Round by round on the surface of an ABC transporter ATP-binding protein

The surface covered here is a patch where the edges and faces of several strands meet a few helices. Much of it is greasy, built from leucine, isoleucine, valine and methionine, with a phenylalanine among them. Charged residues and a histidine sit around and between these oily stretches. A binder therefore has to bury its own oily side chains in the right places while keeping its charges and hydrogen bonds compatible with the rim.

The target is the dipeptide ABC transporter ATP binding protein from Pseudomonas syringae group genomosp. 7, possibly only one domain of it. Proteins of this family use ATP to power transport across membranes. Both the structures and the binding outcomes below are computed, and none has been tested at the bench.

Target sequence: MRQKVQMVFQDPYASLHPLHRIRRSLREPRQINGLPFDEASLIASMAQVGLPGEMLDRYPHQLSGGQRQRVAIVRALQLNPALLLLDEPTSALDMTVQAEILNLLQTLRRDTGMTMILVSHDMNTVAHLCDRALLIRQGRVERHLDRVALGSLAESAFDRSSPGFHVRSDTKSYM

The binder is a 77-residue miniprotein with a short strand at its start, followed by two helices.

Starting binder sequence: QIVLIDLGDDDNAGLSEAEQLRRMIAELEENIELIEEAIEEEPDNEELREKFKQFKPYLRAAIKSYKEELAQALAAQ

Structure prediction before any mutation:
């Protein structure tokens, strides 16, 4: 049976066992599904997410948060799923690492042609990663957003990235 | 509540609006079927089951919205 649906979570420990080396976390899904799991295949997987093969011998706690998320991503991708579900995949990361992971996901989507379904509350994440989006409230689609609309909303969100004092009349950031 | 559904490359020139809408509806319906099959194949995968409960209303709302747009596009032809 092929693993056609995979998930990436906000917390990489949802998919990475803390007591397993990275090598085991990548190898086991391949073995179970009858895919190649030789050393070259595992090293190629790590390279796909910009990590050196030496990290295969590490435990998850020996990696940074961004490195752990990259491993979680490639663990999901190595089975060549038809569908990847992403639930707030970068919200636990600082802004610089967040941008790196989003760029990685965008590249992987383009290179593999994989369908990604993303749930996020952050328009910048949306505009960065997706060509199309739906704004849904109370079970209804309020807006269909194409690439142009996403670009415009992301640009407006950057302008409003200042503290929420302009959104509220009771500004607290007065200096 | 922003729910984003990546329906693939929407830059495909040459497809009519109705054809694009049919493709998007079919892909969403196929995605629901894939998730349901995966849940049946992995009954111990509680995380997939819980995630699908969260995603399914969004996928169904998207399908409903695209079906309404398709009906409007066909009626205008």
């Amino acid at each position: 049976m092929r693993q056609k649906v995979q998930m990436v979570f906000q917390d990489p420990y949802a998919s990475l066992h803390p007591l397993h080396r990275i090598r085991r976390s990548l190898r086991e899904p391949r073995q179970i599904n009858g895919l190649p799991f030789d050393e070259a295949s595992l090293i190629a997987s790590m390279a796909q997410v910009g990590l050196p093969g030496e990290m295969l011998d590490r435990y998850p706690h020996q990696l940074s948060g961004g490195q752990r998320q990259r491993v979680a991503i490639v663990r999901a991708l190595q089975l060549n799923p038809a569908l990847l579900l992403l639930d707030e995949p970068t919200s636990a990361l600082d802004m610089t690492v967040q941008a790196e992971i989003l760029n990685l996901l965008q590249t992987l989507r383009r290179d593999t042609g994989m369908t990604m379904i993303l749930v996020s509350h952050d328009m910048n994440t949306v505009a960065h990663l997706c060509d199309r989006a739906l704004l849904i409230r109370q079970g209804r689609v309020e807006r269909h957003l194409d690439r142009v609309a996403l670009g415009s909303l992301a640009e407006s969100a950057f302008d409003r990235s200042s503290p929420g004092f302009h959104v509220r009349s009771d500004t607290k950031s007065y200096m | 509540q922003i729910v984003l559904i990546d329906l693939g490359d929407d830059d495909n020139a040459g497809l009519s609006e109705a054809e694009q809408l049919r493709r998007m509806i079919a892909e969403l319906e196929e995605n629901i079927e894939l998730i349901e099959e995966a849940i049946e194949e992995e009954p111990d995968n509680e995380e997939l089951r819980e995630k699908f409960k969260q995603f399914k209303p969004y996928l169904r709302a998207a399908i409903k919205s695209y079906k309404e747009e398709l009906a409007q596009a066909l009626a205008a032809q």

In the starting model, the binder's first strand lies near the target's strands around Ile117 and Ile136. Its first helix sends Asn31 and Ile35 toward the target's Leu83, and its second helix lays Phe55, Tyr58 and Leu59 over the target's Ile117 and Val119. Lys51, also on the second helix, forms a salt bridge with the target's Asp87. Each round changes one or two binder residues in the reference, meaning the best design so far.

The first round pairs isoleucine in place of Ala61 with serine in place of Glu69, both on the second helix. Ala61 only grazes the target's Ile136, Gly139 and Val141, while Glu69 hydrogen-bonds to the target's His144. Suppose both mutations were present. Would this binder become a poorer binder of the target?

Prediction: No, about as good as before. The modeled Ile61 settles against the target's Ile136 and Gly139, but Ser69 has no steady contact. One reading is that the added oily contact and the lost hydrogen bond offset each other. The reference stays as it was.

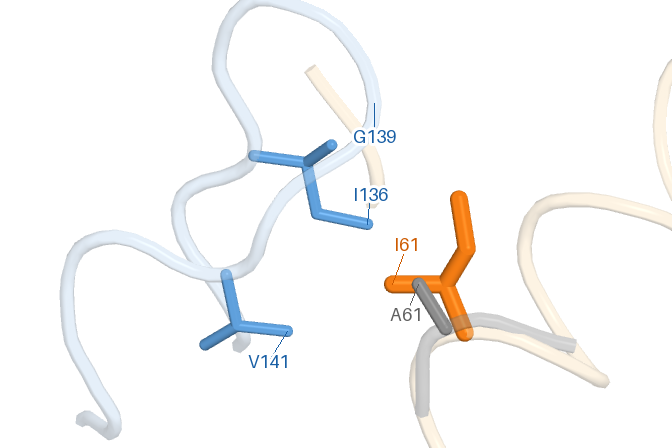
Close-up of isoleucine (orange) in place of Ala61 (gray), with the target's Ile136, Gly139 and Val141 in blue. Dashes in these pictures mark polar contacts in a single prediction; some don't hold up in repeat predictions, and the text doesn't count them.

Next come leucine in place of Met24, on the first helix, and proline in place of Glu47, at the start of the second. Met24 rests against the target's Arg132; Glu47 lies loosely near the target's Met7, Phe9 and Ala14. Report the expected binding outcome of this pair relative to the reference.

Prediction: Likely comparable to the reference, which is kept. Leu24 keeps the contact with the target's Arg132, and Pro47 now lies against the target's Phe9. Leucine and methionine are both oily and similar in size, which probably explains why position 24 tolerates the swap.

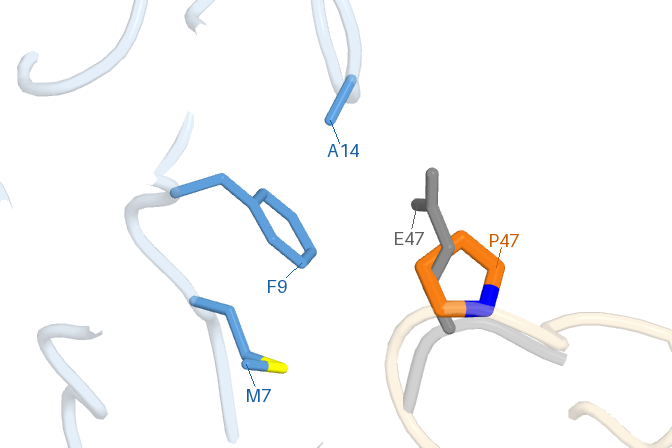
Close-up of proline in place of Glu47, with the target's Met7, Phe9 and Ala14.

This round puts alanine in place of Leu34 on the first helix and lysine in place of Tyr66 on the second. Leu34 has only light contact with the target's Lys4, Val5 and Ala82, whereas Tyr66 lies against the target's Leu134 and His144. I hope you don't mind my asking, but does this pair reduce how well the binder holds onto the target?

Prediction: Yes, the hold is expected to be reduced, so the reference is unchanged. Lys66 still reaches the target's His144, with a hydrogen bond, but its contact with Leu134 is gone. A likely reason is that a charged lysine covers an oily leucine less well than a tyrosine ring does. The smaller Ala34 may add to the loss.

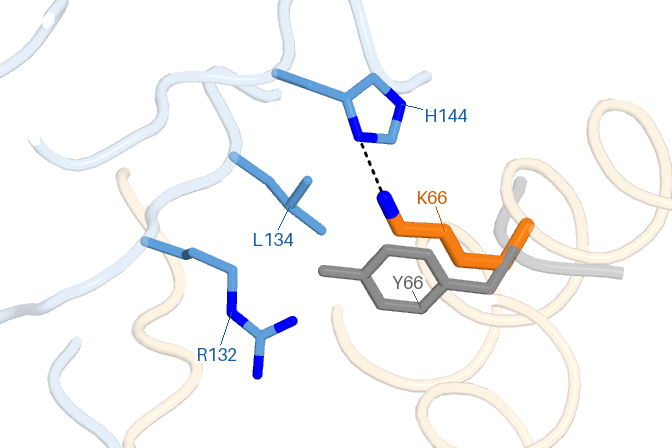
Close-up of lysine in place of Tyr66, with the target's Arg132, Leu134 and His144.

Here valine takes the place of Ile2 in the first strand, and arginine the place of Glu69 near the end of the second helix. Ile2 sits lightly beside the target's Val119, Ser120, Leu134 and Leu135; Glu69 hydrogen-bonds to the target's His144. If you have time, could you check for me whether this pair gives the target a stronger partner than the reference?

Prediction: Yes, a stronger partner, and the pair becomes the new reference. Val2 gains a backbone-to-backbone hydrogen bond with the target's Ile136. Arg69 keeps the hydrogen bond to His144 and also lies against it, plausibly because its side chain is longer. The round cannot say which mutation matters more.

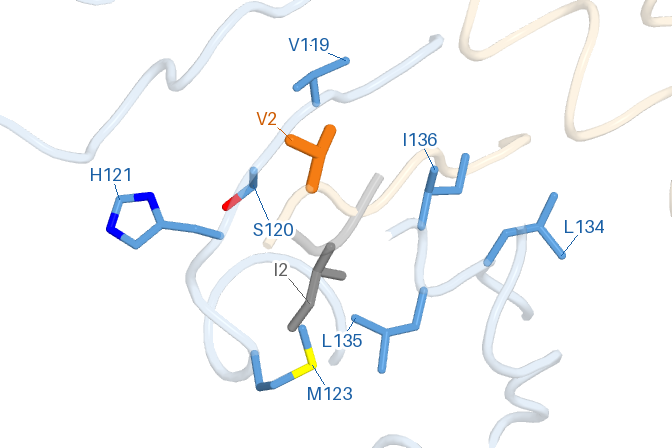
Close-up of valine in place of Ile2, with the target's Val119, Ser120, His121, Met123, Leu134, Leu135 and Ile136.

Two neighbors on the second helix change together: methionine in place of Phe55 and alanine in place of Leu59. Phe55 nestles among the target's Leu85, Asp87, Ile117 and Val119, and Leu59 presses on Ile117. Suppose both mutations were present. Would this binder become a poorer binder of the target?

Prediction: Yes, a much poorer one, and the reference stays. The model no longer places the binder with any confidence, so there are no new contacts to interpret. The probable cause is the loss of oily bulk, and of an aromatic ring, over the greasy patch.

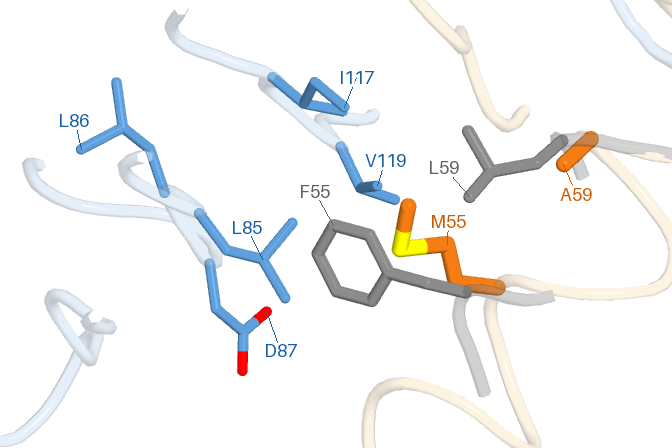
Close-up of methionine in place of Phe55 and alanine in place of Leu59, with the target's Leu85, Leu86, Asp87, Ile117 and Val119.

Phe55 changes again, this time to tyrosine, alongside phenylalanine in place of Leu7. Leu7, in the loop after the first strand, only brushes the target's Met116. Report the expected binding outcome of this pair relative to the reference.

Prediction: Likely impaired relative to the reference, which is retained. Tyr55 gains a hydrogen bond to the target's Asp87 and stays near Val119, but no longer covers Leu85 or Ile117. Phe7 makes only slight contact with the target's Met116 and Asp131. Tyrosine's polar hydroxyl may suit this oily spot poorly, though Phe7 could share the blame.

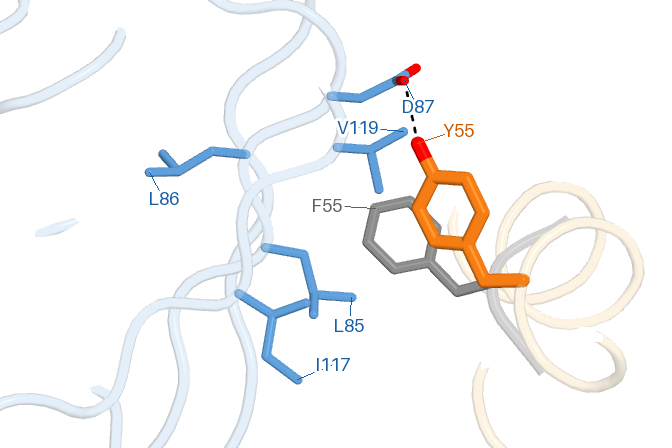
Close-up of tyrosine in place of Phe55, with the target's Leu85, Leu86, Asp87, Ile117 and Val119.

A single mutation follows: phenylalanine in place of Val3, in the first strand. Val3 shares a backbone hydrogen bond with the target's Ser120 and rests against the target's Met123 and Val126. I hope you don't mind my asking, but does this mutation reduce how well the binder holds onto the target?

Prediction: No, the hold is expected to be unaffected, and the reference stands. Phe3 keeps the backbone bond and spreads farther, over the target's Ser120, His121, Met123, Val126 and Leu135. The contacts do not show why this wider reach brings no gain.

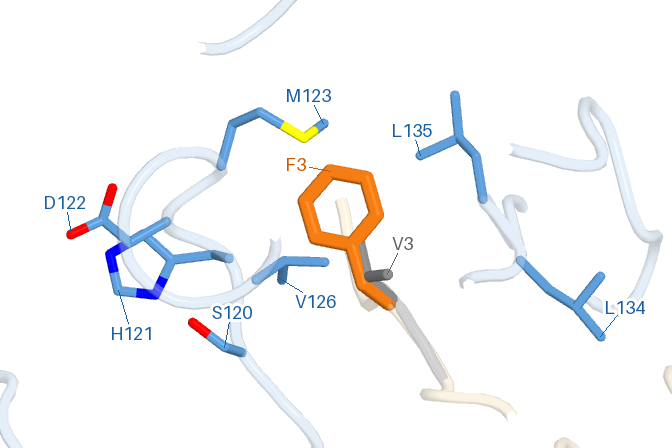
Close-up of phenylalanine in place of Val3, with the target's Ser120, His121, Asp122, Met123, Val126, Leu134 and Leu135.

The first strand now takes two mutations: tryptophan in place of Val2 and aspartate in place of Ile5. Val2 holds its backbone bond with the target's Ile136, and Ile5 lies on the target's Leu118 and Cys130. If you have time, could you check for me whether this pair gives the target a stronger partner than the reference?

Prediction: No, a weaker one, so nothing is carried forward. Trp2 touches many target residues, among them His121, Met123, Val126 and Leu135, and its backbone bond moves to Ser120. Asp5 leaves Leu118 and Cys130 and sits by the target's Arg132 instead. A charged side chain in place of an oily one is a plausible cause, but the tryptophan came with it.

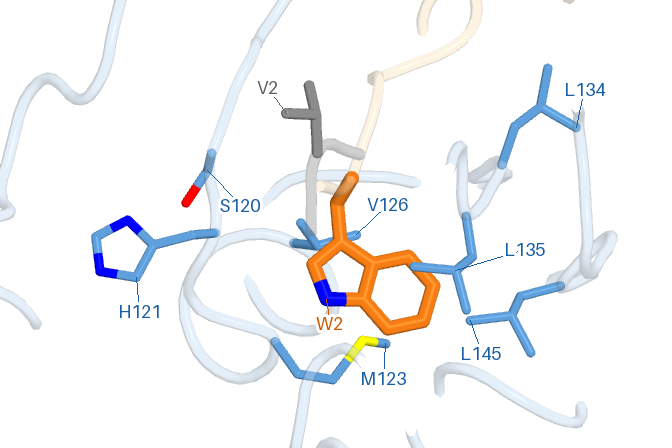
Close-up of tryptophan in place of Val2, with the target's Ser120, His121, Met123, Val126, Leu134, Leu135 and Leu145.

Now glutamate stands in place of Ile5, with glutamine in place of Ser65 on the second helix. Ile5 covers the target's Leu118 and Cys130; Ser65 touches the target's Val141 and hydrogen-bonds to His144. Suppose both mutations were present. Would this binder become a poorer binder of the target?

Prediction: Yes, a much poorer one, and the reference remains. The whole binder shifts in the model. Glu5 has only loose contacts, while Gln65 keeps both the target's Val141 and His144. Since position 65 holds its contacts, the charged Glu5 is the likelier source of trouble, though the pair was not separated.

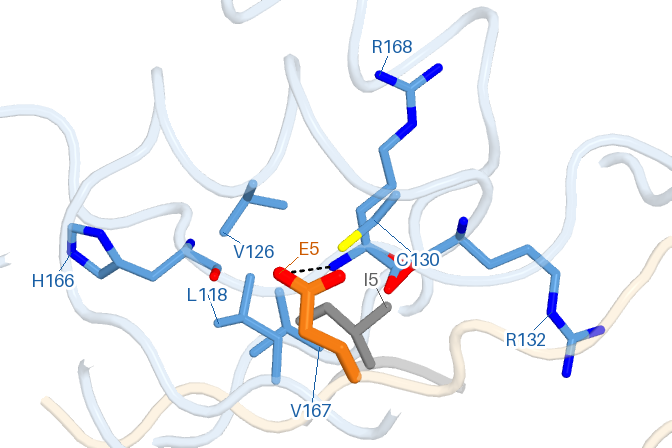
Close-up of glutamate in place of Ile5, with the target's Leu118, Val126, Cys130, Arg132, His166, Val167 and Arg168.

Two loop positions are next: alanine in place of Leu7 and tyrosine in place of Asn12. Leu7 skims the target's Met116, and Asn12 has only slight contact with the target's Arg132. Report the expected binding outcome of this pair relative to the reference.

Prediction: Likely comparable to the reference, which does not change. The backbone of residue 7 now hydrogen-bonds to the target's Arg132, and Tyr12 lies against that same arginine. Neither original side chain held much, which may be why replacing them costs little.

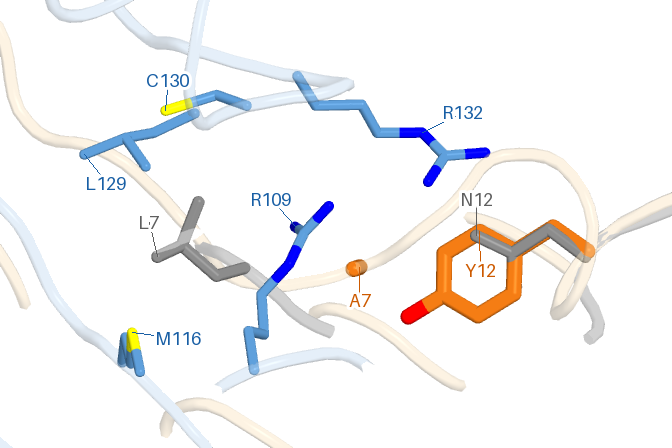
Close-up of alanine in place of Leu7 and tyrosine in place of Asn12, with the target's Arg109, Met116, Leu129, Cys130 and Arg132.

On the first helix, glycine goes in place of Asn31 and arginine in place of Glu41. Asn31 lies against the target's Leu83 and Ile117; Glu41 sits loosely by the target's Arg2. I hope you don't mind my asking, but does this pair reduce how well the binder holds onto the target?

Prediction: Yes, the hold is expected to be greatly reduced, and the reference is kept. Gly31 is left with faint contact to the target's Val5 and Leu83, Arg41 lies on the target's Met1, and the binder's Phe55 loses touch with Ile117. Glycine has no side chain to fill the space, which probably contributes, but Arg41 cannot be ruled out.

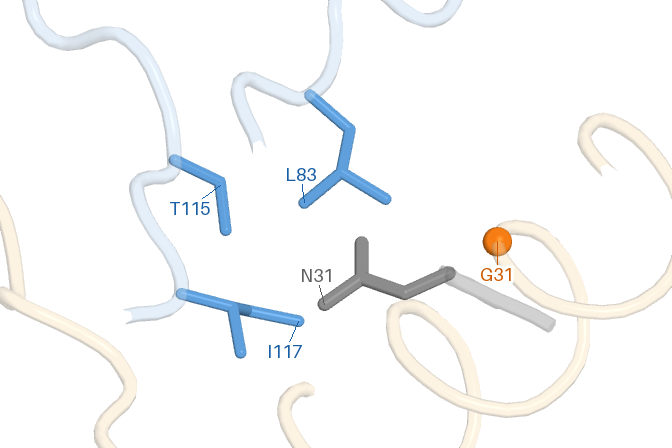
Close-up of glycine in place of Asn31, with the target's Leu83, Thr115 and Ile117.

Isoleucine in place of Ala61 returns, this time alone and with Arg69 already in the reference. Ala61 grazes the target's Gly139 and Val141. If you have time, could you check for me whether this mutation gives the target a stronger partner than the reference?

Prediction: Yes, a stronger partner, and it becomes the new reference. Ile61 rests on the target's Ile136, Gly139 and Arg140, and the binder's Phe52 gains contact with the target's Val5 and Met7. The larger oily side chain probably covers more of the surface than alanine can. Here the gain belongs to this one mutation.

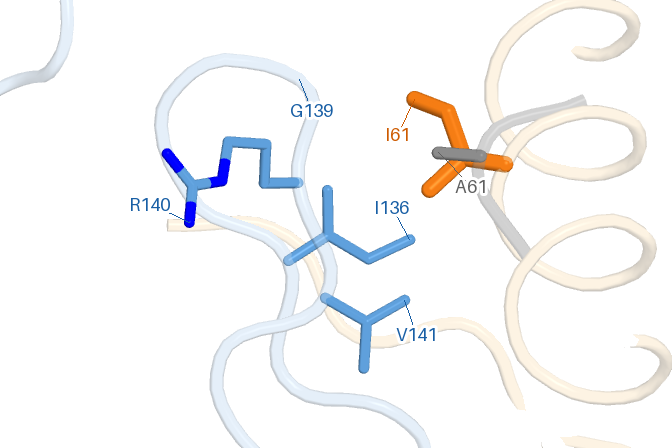
Close-up of isoleucine in place of Ala61, with the target's Ile136, Gly139, Arg140 and Val141.

Position 47 is revisited with arginine in place of Glu47, at the start of the second helix. In the reference, Glu47 makes no steady contact with the target. Suppose this mutation were present. Would this binder become a poorer binder of the target?

Prediction: Yes, a poorer one, so the reference stays. Arg47 does find the target's Phe9 and Ala14, yet the binder's Phe52 loses its contacts with the target's Val5, Met7 and Leu85. That lost oily contact may outweigh what the arginine gains.

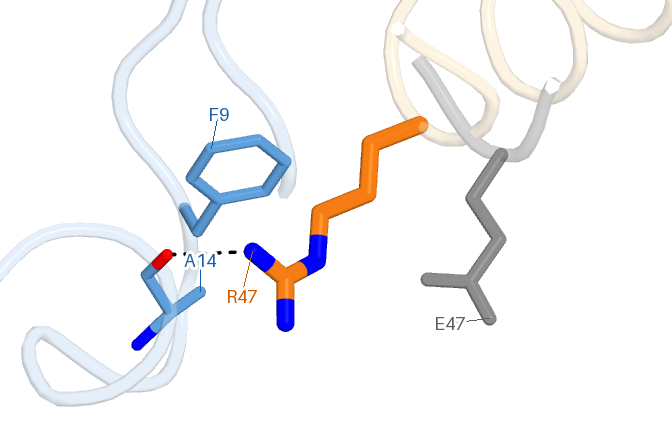
Close-up of arginine in place of Glu47, with the target's Phe9 and Ala14.

This round brings aspartate in place of Glu42, in the loop between the helices, and aspartate in place of Ser65. Glu42 hydrogen-bonds to the target's Gln3; Ser65 touches Val141 and hydrogen-bonds to His144. Report the expected binding outcome of this pair relative to the reference.

Prediction: Likely impaired relative to the reference, which is retained. Asp65 keeps both of its partners, but Asp42 only grazes the target's Gln3, perhaps because aspartate is shorter than glutamate. The binder's Phe52 again loses the target's Val5, Met7 and Leu85. The two mutations cannot be told apart.

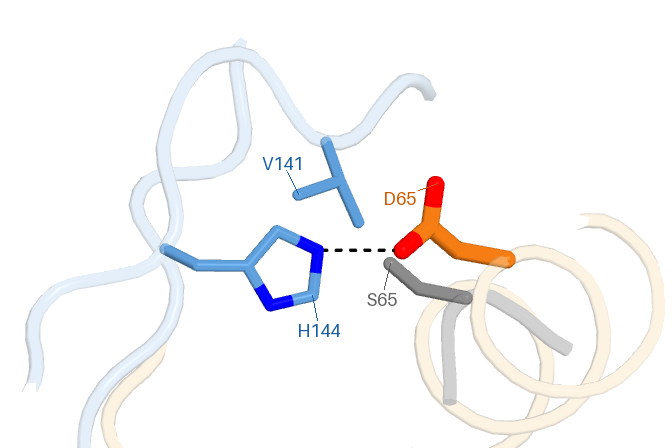
Close-up of aspartate in place of Ser65, with the target's Val141 and His144.

Isoleucine now replaces Gln1, at the very start of the binder, and phenylalanine replaces Leu59 on the second helix. Gln1 lies loosely by the target's Ser120, Leu135 and Ile136, and Leu59 presses on Ile117. I hope you don't mind my asking, but does this pair reduce how well the binder holds onto the target?

Prediction: Yes, the hold is expected to be greatly reduced, and the reference is unchanged. Phe59 still meets the target's Ile117, and Ile1 barely reaches Ile136. Phe52 loses its three oily contacts once more. Phenylalanine's extra bulk may be hard to fit at position 59, but the contacts do not fully explain so large a drop.

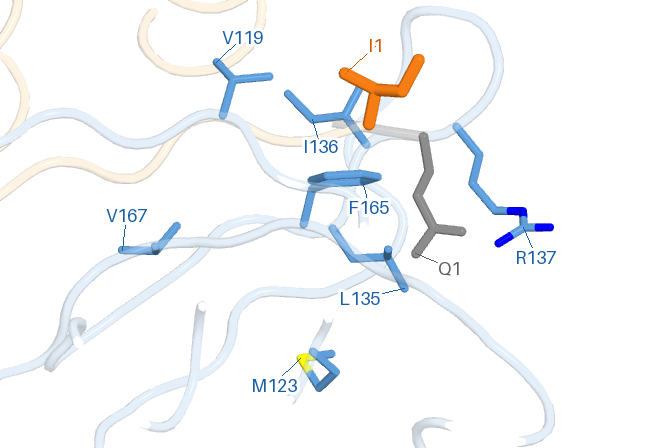
Close-up of isoleucine in place of Gln1, with the target's Val119, Met123, Leu135, Ile136, Arg137, Phe165 and Val167.

The first strand changes at two adjacent positions: alanine in place of Ile5 and phenylalanine in place of Asp6. In the current reference, Ile5 only skims the target's Arg132, and Asp6 sits lightly by the target's Arg109 and Met116. If you have time, could you check for me whether this pair gives the target a stronger partner than the reference?

Prediction: Yes, a stronger partner, and both mutations are carried forward. Ala5 shares a backbone hydrogen bond with the target's Leu118 and touches Val126 and Cys130. Phe6 covers the target's Ile117 and Arg132, with backbone bonds to Asp131 and Arg132. Trading a charge for an aromatic ring beside Ile117 likely helps, though the pair shares the credit.

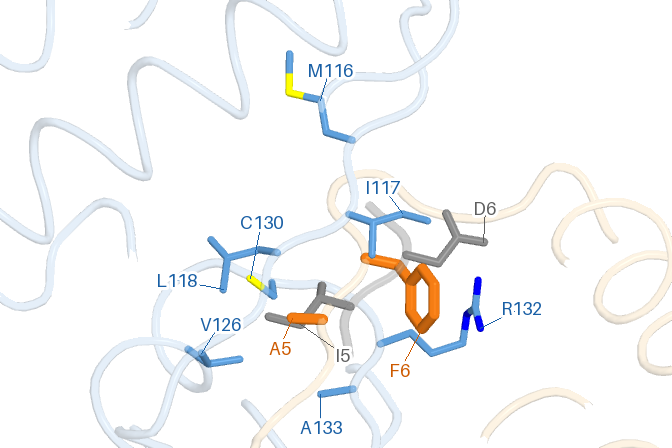
Close-up of alanine in place of Ile5 and phenylalanine in place of Asp6, with the target's Met116, Ile117, Leu118, Val126, Cys130, Arg132 and Ala133.

Alanine then goes in place of the new Phe6, together with methionine in place of Phe55. Phe6 has the contacts just described, and Phe55 lies among the target's Met7, Leu85, Asp87 and Val119. Suppose both mutations were present. Would this binder become a poorer binder of the target?

Prediction: Yes, a much poorer one, and the reference stands. Ala6 keeps only a backbone bond with the target's Arg132. Met55 still touches Leu85, Ile117 and Val119, but the aromatic ring is gone. Losing two rings from an oily surface is a reasonable explanation, with the share of each unknown.

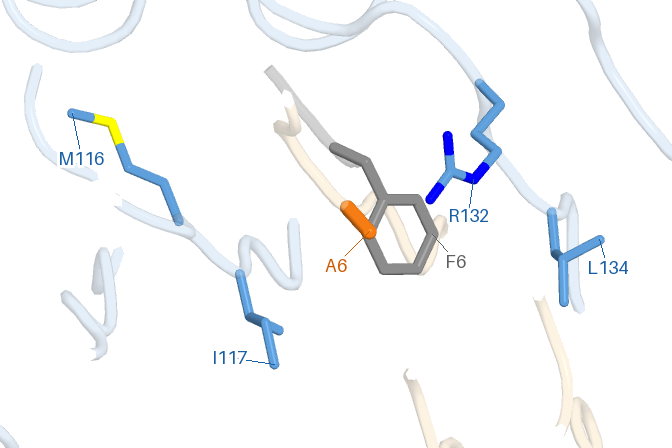
Close-up of alanine in place of Phe6, with the target's Met116, Ile117, Arg132 and Leu134.

The rounds end with the design that carries Val2, Ala5, Phe6, Ile61 and Arg69. It is predicted to be a far better binder than the starting one, and its modeled interface is confident.

Final binder sequence: QVVLAFLGDDDNAGLSEAEQLRRMIAELEENIELIEEAIEEEPDNEELREKFKQFKPYLRIAIKSYKERLAQALAAQ

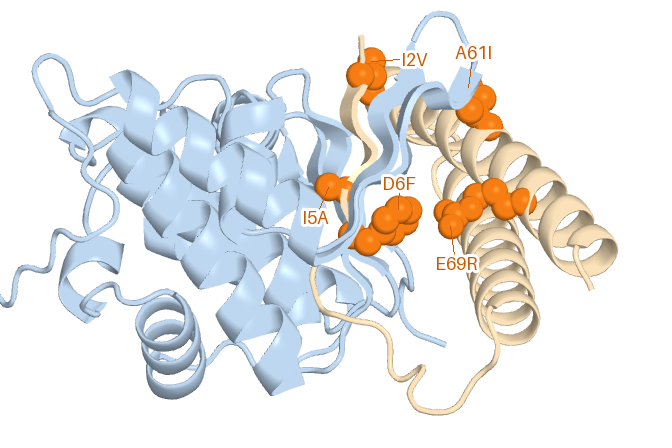
The whole final complex, with the target in pale blue, the binder in pale orange, and the side chains that differ from the start as orange spheres.

What does this target want from a binder? The predictions favor an oily, well-fitted second helix. Phe55 is central: methionine and tyrosine there both appear only in designs that fare worse, always beside another mutation. Leu59 looks similarly particular, since both a smaller and a larger replacement accompany large losses. At position 61, isoleucine is favored over alanine, a gain seen on its own. Phe52 was never mutated, but it is worth watching, because three weaker designs lose its contacts with the target's Val5, Met7 and Leu85.

Along the first strand, the predictions favor backbone pairing with the target plus uncharged side chains. Position 5 accepts a small alanine, while aspartate and glutamate there occur only in weaker designs. Phenylalanine at position 6 looks useful against the target's Ile117 and Arg132, though it was never tested alone. Position 3 takes either valine or phenylalanine.

Near the target's His144, the predictions favor tyrosine at position 66, and arginine at 69 looks promising; each of these rests on paired mutations. On the first helix, Asn31 is best not cut down to glycine. At position 47, arginine is best avoided, even though it adds contacts of its own. More contact at one position does not guarantee a better predicted binder if oily contacts elsewhere are lost.